Fitting a minibinder to the surface of AlpA

The surface this binder covers belongs to AlpA, a bacterial regulatory protein from prophage CP4-57. At its center is a short helix that displays a tyrosine, a leucine and a methionine among polar side chains, and beside it lie a strand and loop bearing positively charged arginines.

The target sequence is: MSKVTSATGRHTSNTNAGTHTIARLPTAQAESGYSRSTIYLRMSQGLWTQQIRLGPRCIGWPASEISALNAARIAGKTDEEIRALVVKLEAARKSAA

The starting design is a helical minibinder of 63 residues: ESNFLKALKKIIAKIPDSEDAEEFLEFLFQYLDDNGEDPDEVDEAQLRWLYDKFKEYKKRKKD

Here is the predicted structure of the unmutated complex.
């Protein structure tokens, strides 16, 4: 009953809502191999997308962005290439609606 | 971008060695964890105070 209370006209829905998963900080650390300090440092340097505040003491990043940043590192992209990627990923957030 | 990240960018710009910058962030997060503080509620004055404490700590370690 309660878990189907999102009775929005779509039964259980859905669509690809799950493909827009937001990873919280511990998951972002596990997926990237970076410490909390490194993620914050990289955000300050434009090498990681900005956090999304989900609530008090609760931040995250779209899982797709973590994957894209990982792929860039695996491919050996330069810091400048990664900064350009971050700009693109952040711009894409605005058109996701 | 959060006020914390804006202030952090200013501090990090003063730390040319990335290993030192990472050490400062570890120092900073240890302080925040010990005091139960959300990074996003840290103001620039508190962050600058912590950076001064970090520099003092690093200076004494080199001796």
């Amino acid at each position: 009953m309660s878990k189907v209370t999102s009775a929005t006209g779509r039964h259980t829905s859905n669509t690809n809502a799950g493909t827009h998963t937001i990873a919280r900080l511990p998951t972002a650390q596990a997926e990237s191999g970076y410490s909390r300090s490194t993620i914050y440092l990289r955000m300050s340097q434009g090498l990681w997308t900005q956090q999304i505040r989900l609530g008090p003491r609760c931040i995250g990043w779209p899982a797709s962005e973590i994957s894209a940043l990982n792929a860039a590192r695996i491919a050996g992209k330069t810091d400048e290439e990664i900064r350009a990627l971050v700009v693109k990923l952040e711009a894409a957030r605005k058109s996701a609606a | 971008e959060s006020n914390f990240l804006k202030a952090l960018k200013k501090i990090i710009a003063k730390i040319p060695d990335s290993e030192d910058a990472e050490e400062f962030l570890e120092f900073l997060f240890q302080y925040l964890d010990d005091n139960g503080e959300d990074p996003d509620e840290v103001d620039e004055a508190q962050l600058r105070w912590l950076y001064d404490k970090f520099k003092e700590y690093k200076k004494r370690k080199k001796d």

All the structures and binding effects here are computed predictions, not measurements. Each round applies one or more mutations to the running best, which at first is the starting design.

Should E22L be considered a gain-of-binding variant? Yes, it is predicted to gain binding, and it becomes the running best. Glu22, on the binder's second helix, hydrogen bonds to target Ser35 and Thr38. Leucine gives up those bonds and rests against target Ser37 and Thr38. Serine and threonine offer carbon surface as well as hydroxyls, and covering it with leucine may cost less than pulling water away from a charged glutamate.

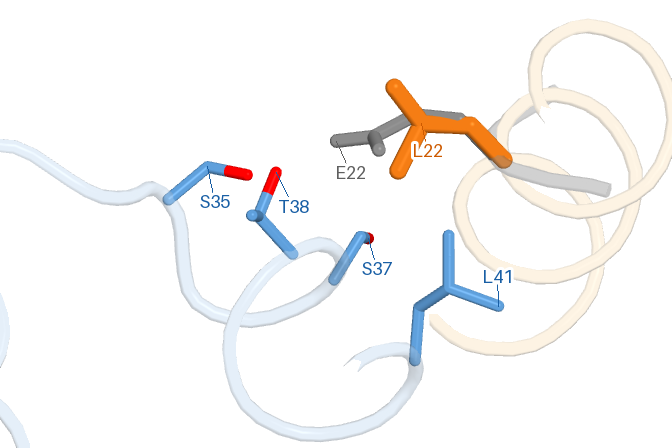
E22L beside target Ser35, Ser37, Thr38 and Leu41, with the old side chain gray, the new one orange and the target's residues blue. Here and below, any dashes link polar atoms that lie close in one sampled model; the discussion ignores those that don't recur across predictions.

Is E26D+D38E+Q46L an upgrade over the running best? No, it's a predicted sideways move and is set aside. On the second helix, Asp26 hydrogen bonds to target Ser37, which Glu26 only grazes. In the following loop, Glu38 trades a hydrogen bond to the backbone of target Arg57 for a salt bridge with that arginine, which binder Glu41 also pairs with. Position 46, on the third helix, makes no lasting contact either way.

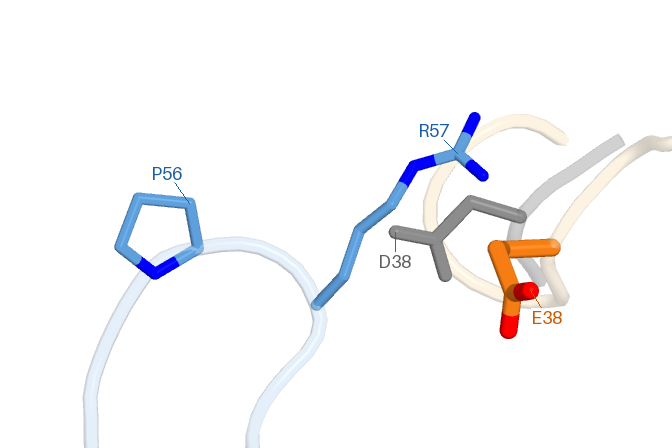
D38E beside target Pro56 and Arg57.

Would you expect F29Y to loosen this binder's hold on the target? Yes, the predicted hold loosens sharply, so Phe29 stays. From the second helix, its ring lies against target Arg36, Ser37 and Tyr40. Tyrosine adds only a hydroxyl, yet the variant cannot be placed reliably on the target. The site may have no room for that group, or no partner for it.

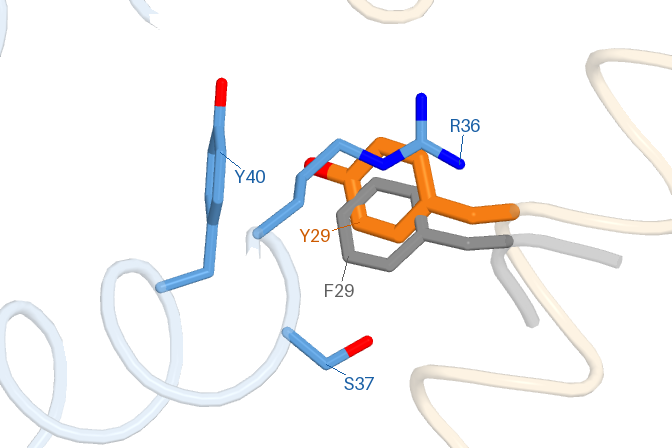
F29Y beside target Arg36, Ser37 and Tyr40.

Is L5M+D43S+D63Q neutral as far as binding goes? No, it's predicted to be beneficial, and all three mutations carry forward. On the first helix, Leu5 touches target Met43, whereas the longer, more flexible Met5 also reaches target Tyr40 and Ser44. Binder loop positions 43 and 63 have no persistent contact before or after. Methionine's reach is a plausible cause, but the removal of two negative charges could also matter.

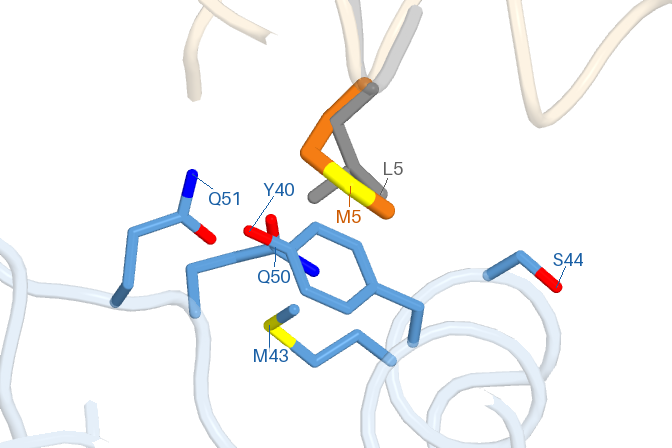
L5M beside target Tyr40, Met43, Ser44, Gln50 and Gln51.

Would one anticipate D38E binding less well than the running best? No, comparable binding is anticipated, and Asp38 stays. The longer glutamate still leans on target Arg57 but loses the hydrogen bond to its backbone. Meanwhile, binder Pro39 meets target Tyr40 and binder Glu41 forms a salt bridge with target Arg57, which may compensate.

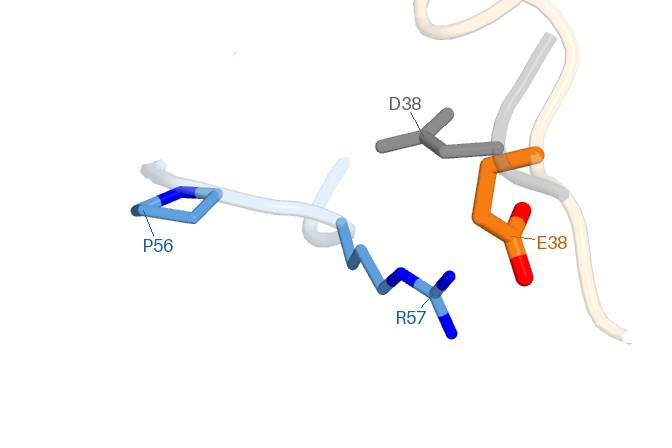
D38E with target Pro56 and Arg57.

Should K9R+A21L+D40N be considered a gain-of-binding variant? No, it suffers a large predicted loss and is dropped. Arg9, on the first helix, adds a hydrogen bond to the backbone of target Ser44. Leu21, on the second, settles against target Leu41, which binder Ile12 ceases to touch. In the loop, Asn40 hydrogen bonds to target Gln51 but forfeits the salt bridge with target Arg53, which binder Glu41 picks up. The lost charge or the displaced isoleucine could be responsible, but this round cannot separate the mutations.

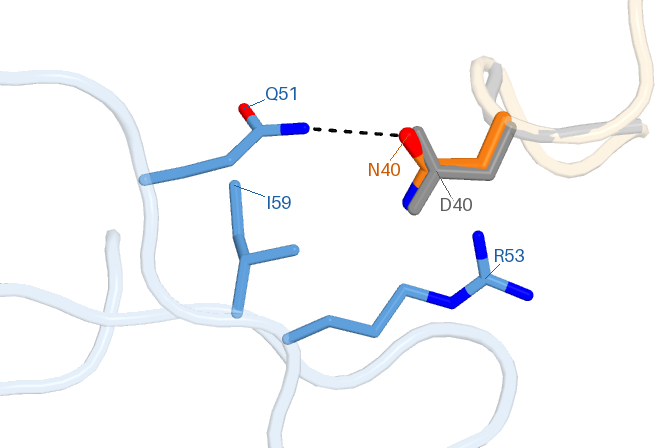
D40N beside target Gln51, Arg53 and Ile59.

Is D17T+S18D+E37M an upgrade for binding? No, the prediction is a sideways move, and the running best stands. Ser18, at the start of the second helix, only brushes target Leu41 and Gln45, while Asp18 sits against the leucine and hydrogen bonds to the glutamine. In the binder's loops, position 17 stays off the target and position 37 still just skims target Arg57. That arginine gains a salt bridge with binder Glu41 but loses its backbone hydrogen bond with binder Asp38, so gains and losses may cancel.

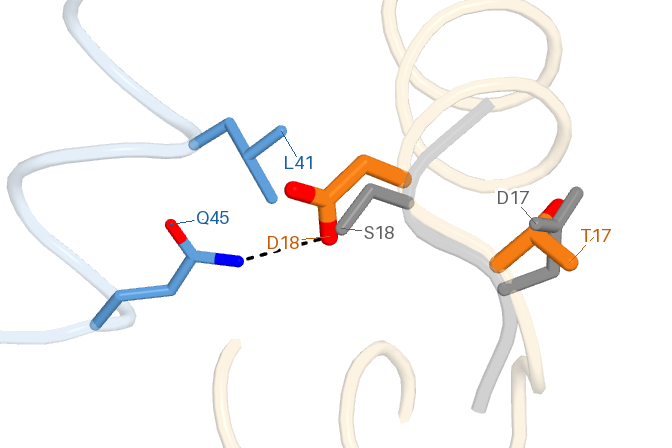
S18D and D17T with target Leu41 and Gln45.

Would you expect L25D+F29I+D33G to loosen the binder's hold? Yes, the modelled hold is far looser, with no trustworthy bound arrangement, and the variant is discarded. All three mutations fall on the second helix. They put a charge where Leu25 covers target Ser37 and Leu41, remove the ring of Phe29, and erase the salt bridge from Asp33 to target Arg36. Any of these could hurt, and glycine tends to destabilize helices too.

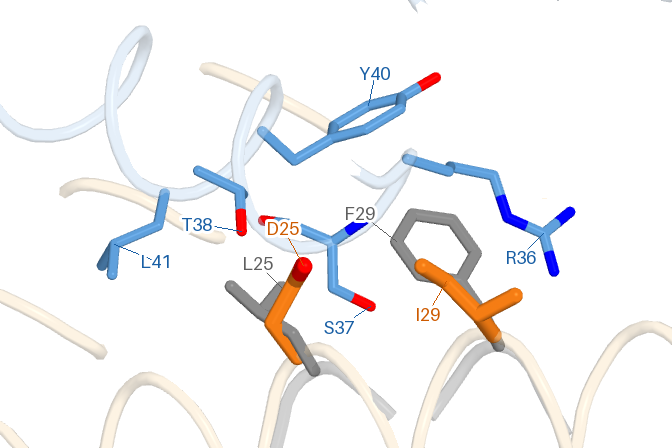
F29I and L25D, laid onto the earlier design's pose, with target Arg36, Ser37, Thr38, Tyr40 and Leu41.

Is E26D alone a neutral change? Yes, it is computed to be neutral, and Glu26 remains. The glutamate rests on target Ser37, and the shorter aspartate hydrogen bonds to it. Either acid appears to serve.

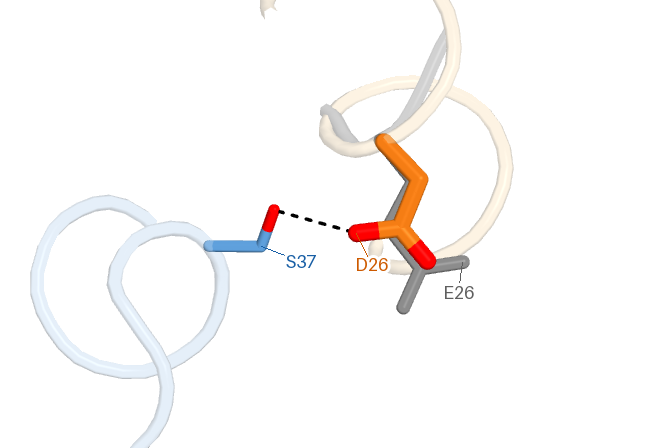
E26D beside target Ser37.

Would one anticipate weaker binding from E1P+S18D+E41D? No, better binding is predicted, and this becomes the running best. At the binder's tip, Pro1 touches target Gln50 just as Glu1 does. Asp18 again turns a glancing approach into contact with target Leu41 and a hydrogen bond to target Gln45, while binder loop position 41 has no stable contact either way. It is tempting to credit Asp18, but it also appeared in a neutral combination, so the gain belongs to the set.

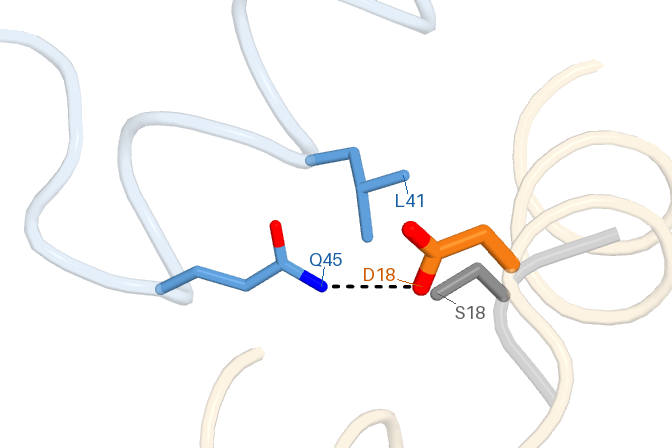
S18D beside target Leu41 and Gln45.

Should P1L+L22H+D38Q count as a gain-of-binding variant? No, it is predicted to lose binding and is not kept. Leu1 still touches target Gln50. His22 restores hydrogen bonds to target Ser35 and Thr38 but lets go of target Leu41, as does binder Asp18. Uncharged Gln38 loses both the salt bridge to target Arg53 and the hydrogen bond to the backbone of target Arg57, and binder Asp40 no longer nestles against Arg53. New contacts from binder Leu25 and Pro39 to target Tyr40, and from binder Asp41 to target Arg57, apparently fail to make up the difference.

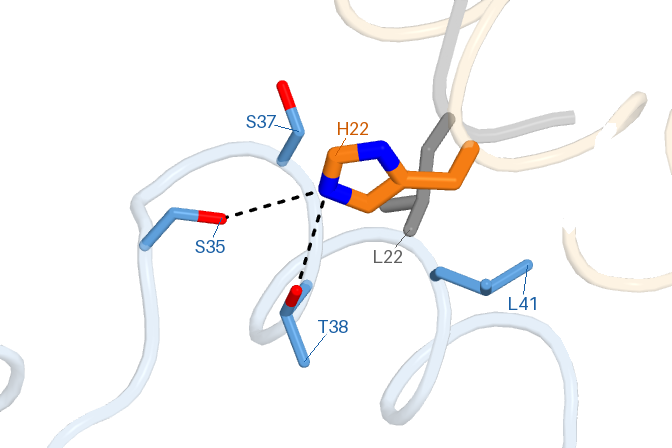
L22H beside target Ser35, Ser37, Thr38 and Leu41.

Is L22W+L25H+D40K an upgrade over the running best? No, it's a steep predicted downgrade, with no dependable model of the complex, and it is dropped. The two binder leucines that cover target Ser37 and Leu41 give way to a bulky tryptophan and a polar histidine. Lys40 puts a positive charge where aspartate pairs with target Arg53. Crowding, lost nonpolar contact and repulsion are all candidate causes.

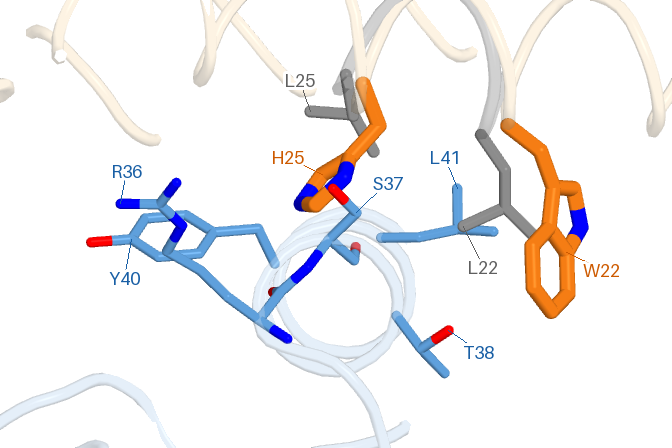
L22W and L25H, laid onto the earlier design's pose, with target Arg36, Ser37, Thr38, Tyr40 and Leu41.

Would you expect D18L+E26K+F29N to loosen the hold? Yes, it is predicted to loosen greatly, and the running best is unchanged. Leu18 cannot make the aspartate's hydrogen bond to target Gln45, Lys26 reverses the charge beside target Ser37, and Asn29 replaces a ring with a small amide. No convincing bound structure emerges. The F29Y result makes position 29 a suspect, though the others may contribute.

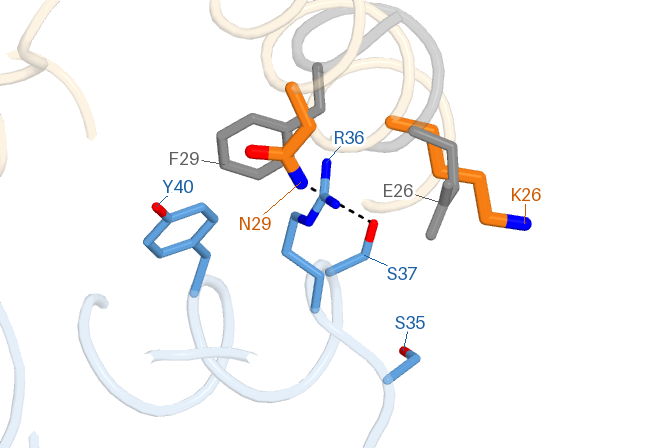
F29N and E26K with target Ser35, Arg36, Ser37 and Tyr40.

Is F29K neutral for binding? No, it's predicted to be highly detrimental and is rejected. The variant finds no well-defined position on the target. Lysine lacks the flat face that phenylalanine presents to target Arg36, Ser37 and Tyr40, and its charge may repel the arginine.

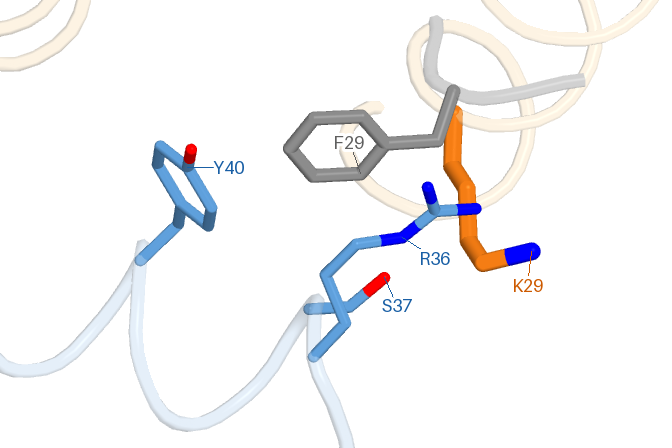
F29K, laid onto the earlier design's pose, with target Arg36, Ser37 and Tyr40.

Would one anticipate M5H binding less well than the running best? No, comparable binding is expected, so Met5 stays. Histidine keeps the contacts with target Tyr40 and Met43, gives up target Ser44, and hydrogen bonds to target Gln50 and Gln51. Binder Asp40 also bonds to Gln51. The added hydrogen bonds bring no clear benefit, perhaps because they replace similar bonds to water.

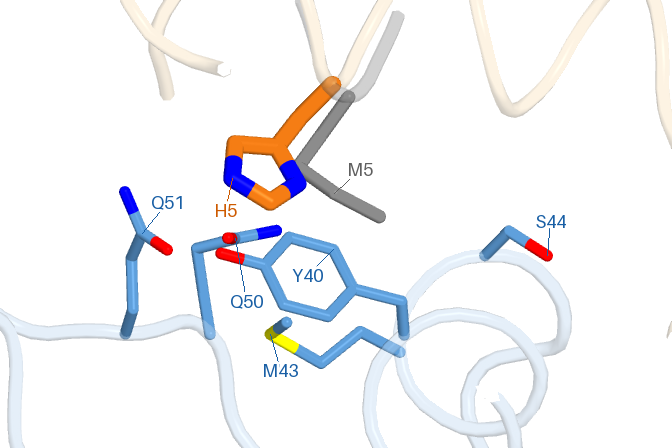
M5H beside target Tyr40, Met43, Ser44, Gln50 and Gln51.

Should L22I be considered a gain-of-binding variant? No, the predicted effect is neutral, and Leu22 is retained. Both isomers cover target Ser37, Thr38 and Leu41, suggesting that a medium-sized nonpolar side chain matters more here than where it branches.

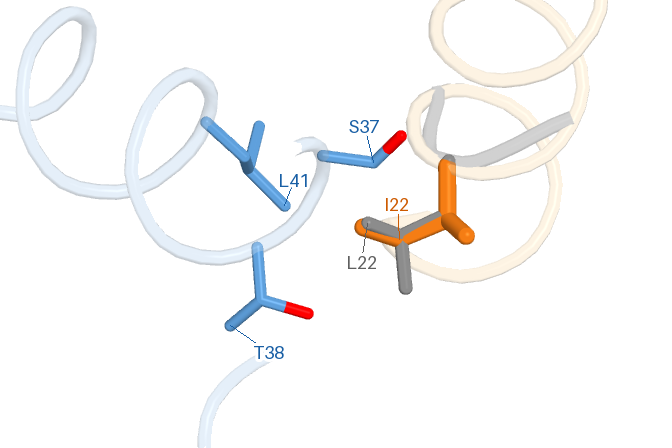
L22I beside target Ser37, Thr38 and Leu41.

Is F29Q an upgrade for binding? No, it's a major predicted downgrade, and Phe29 stays. The variant's placement is too uncertain to read contacts from. A flexible, polar glutamine probably cannot reproduce the ring's fit against target Arg36, Ser37 and Tyr40, even without lysine's charge.

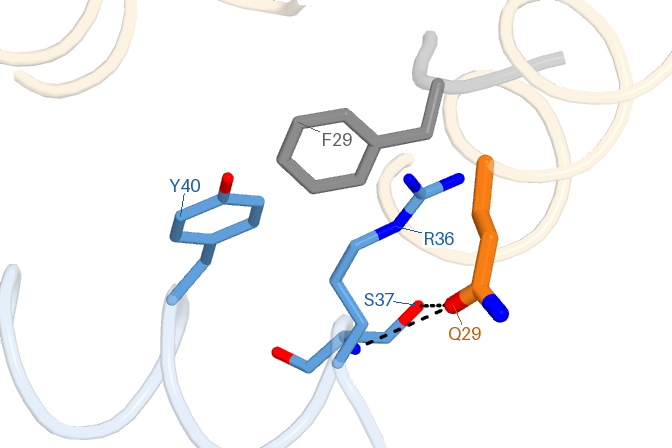
F29Q beside target Arg36, Ser37 and Tyr40.

Would you expect F4R to loosen the binder's hold? Yes, the computed hold is much looser, and the mutation is dropped. Phe4, on the first helix, lies against target Tyr40, but arginine finds no lasting partner, and binder Leu8 loses the tyrosine too. Binder Asp40 leaves target Arg53 to hydrogen bond with target Tyr40 and Gln51, while binder Asp41 takes over the salt bridge. The likely lesson is that this tyrosine needs nonpolar cover.

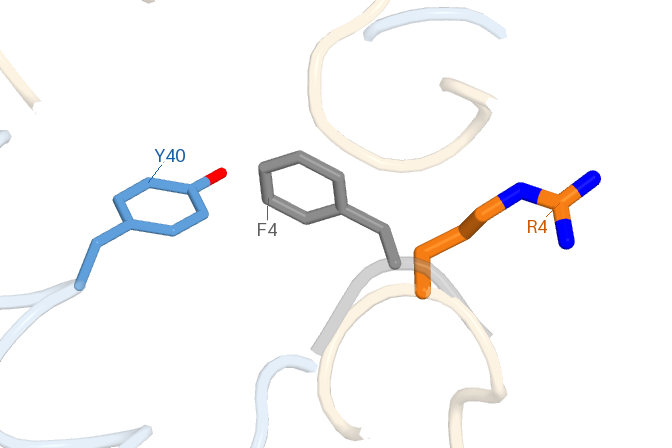
F4R with target Tyr40.

Is K9Y a neutral change? No, it's predicted to be detrimental, so Lys9 remains. The lysine rests on target Ser44, and tyrosine extends that contact to target Met43 and Gln50, hydrogen bonding to the latter. However, binder Pro1, Met5 and Leu8 lose their contacts with target Gln50, Ser44 and Tyr40, respectively. The bulky ring seems to gain its place at the expense of its neighbors.

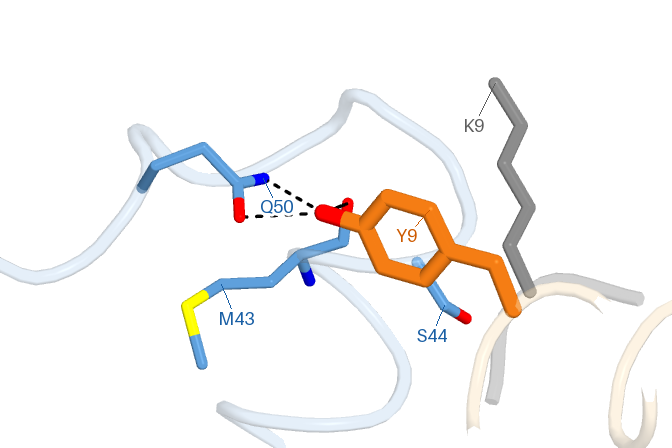
K9Y beside target Met43, Ser44 and Gln50.

The overall best design carries E1P+L5M+S18D+E22L+E41D+D43S+D63Q. It is predicted to bind far better than the starting design, and its interface is modelled with confidence.

Its sequence is: PSNFMKALKKIIAKIPDDEDALEFLEFLFQYLDDNGEDPDDVSEAQLRWLYDKFKEYKKRKKQ

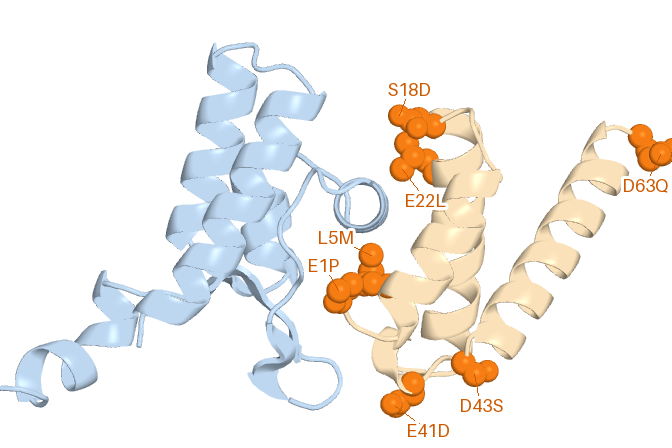
The whole final complex, with the target pale blue, the binder pale orange and the side chains that differ from the start as orange spheres.

What does AlpA want from a binder? The predictions favor nonpolar cover for its helix, with binder Phe29 against target Arg36, Ser37 and Tyr40, and binder Phe4 and Leu8 also on that tyrosine. They favor leucine or isoleucine at binder position 22, joining Ile12 and Leu25 around target Leu41. Binder position 5 is more permissive, accepting methionine or histidine beside target Met43.

Around that center, the favored design uses acids: Asp33 for target Arg36, Asp38 and Asp40 for target Arg53, and Asp18 for target Gln45. The evidence for these charges comes from combined mutations, so their individual worth is less certain. Binder positions 26 and 38 accept either aspartate or glutamate.

The predictions argue against replacing Phe29, even with tyrosine, and against arginine at binder position 4 or tyrosine at position 9. More tentatively, they disfavor polar or oversized side chains at binder positions 22 and 25, and removing or reversing the negative charges that face the target's arginines.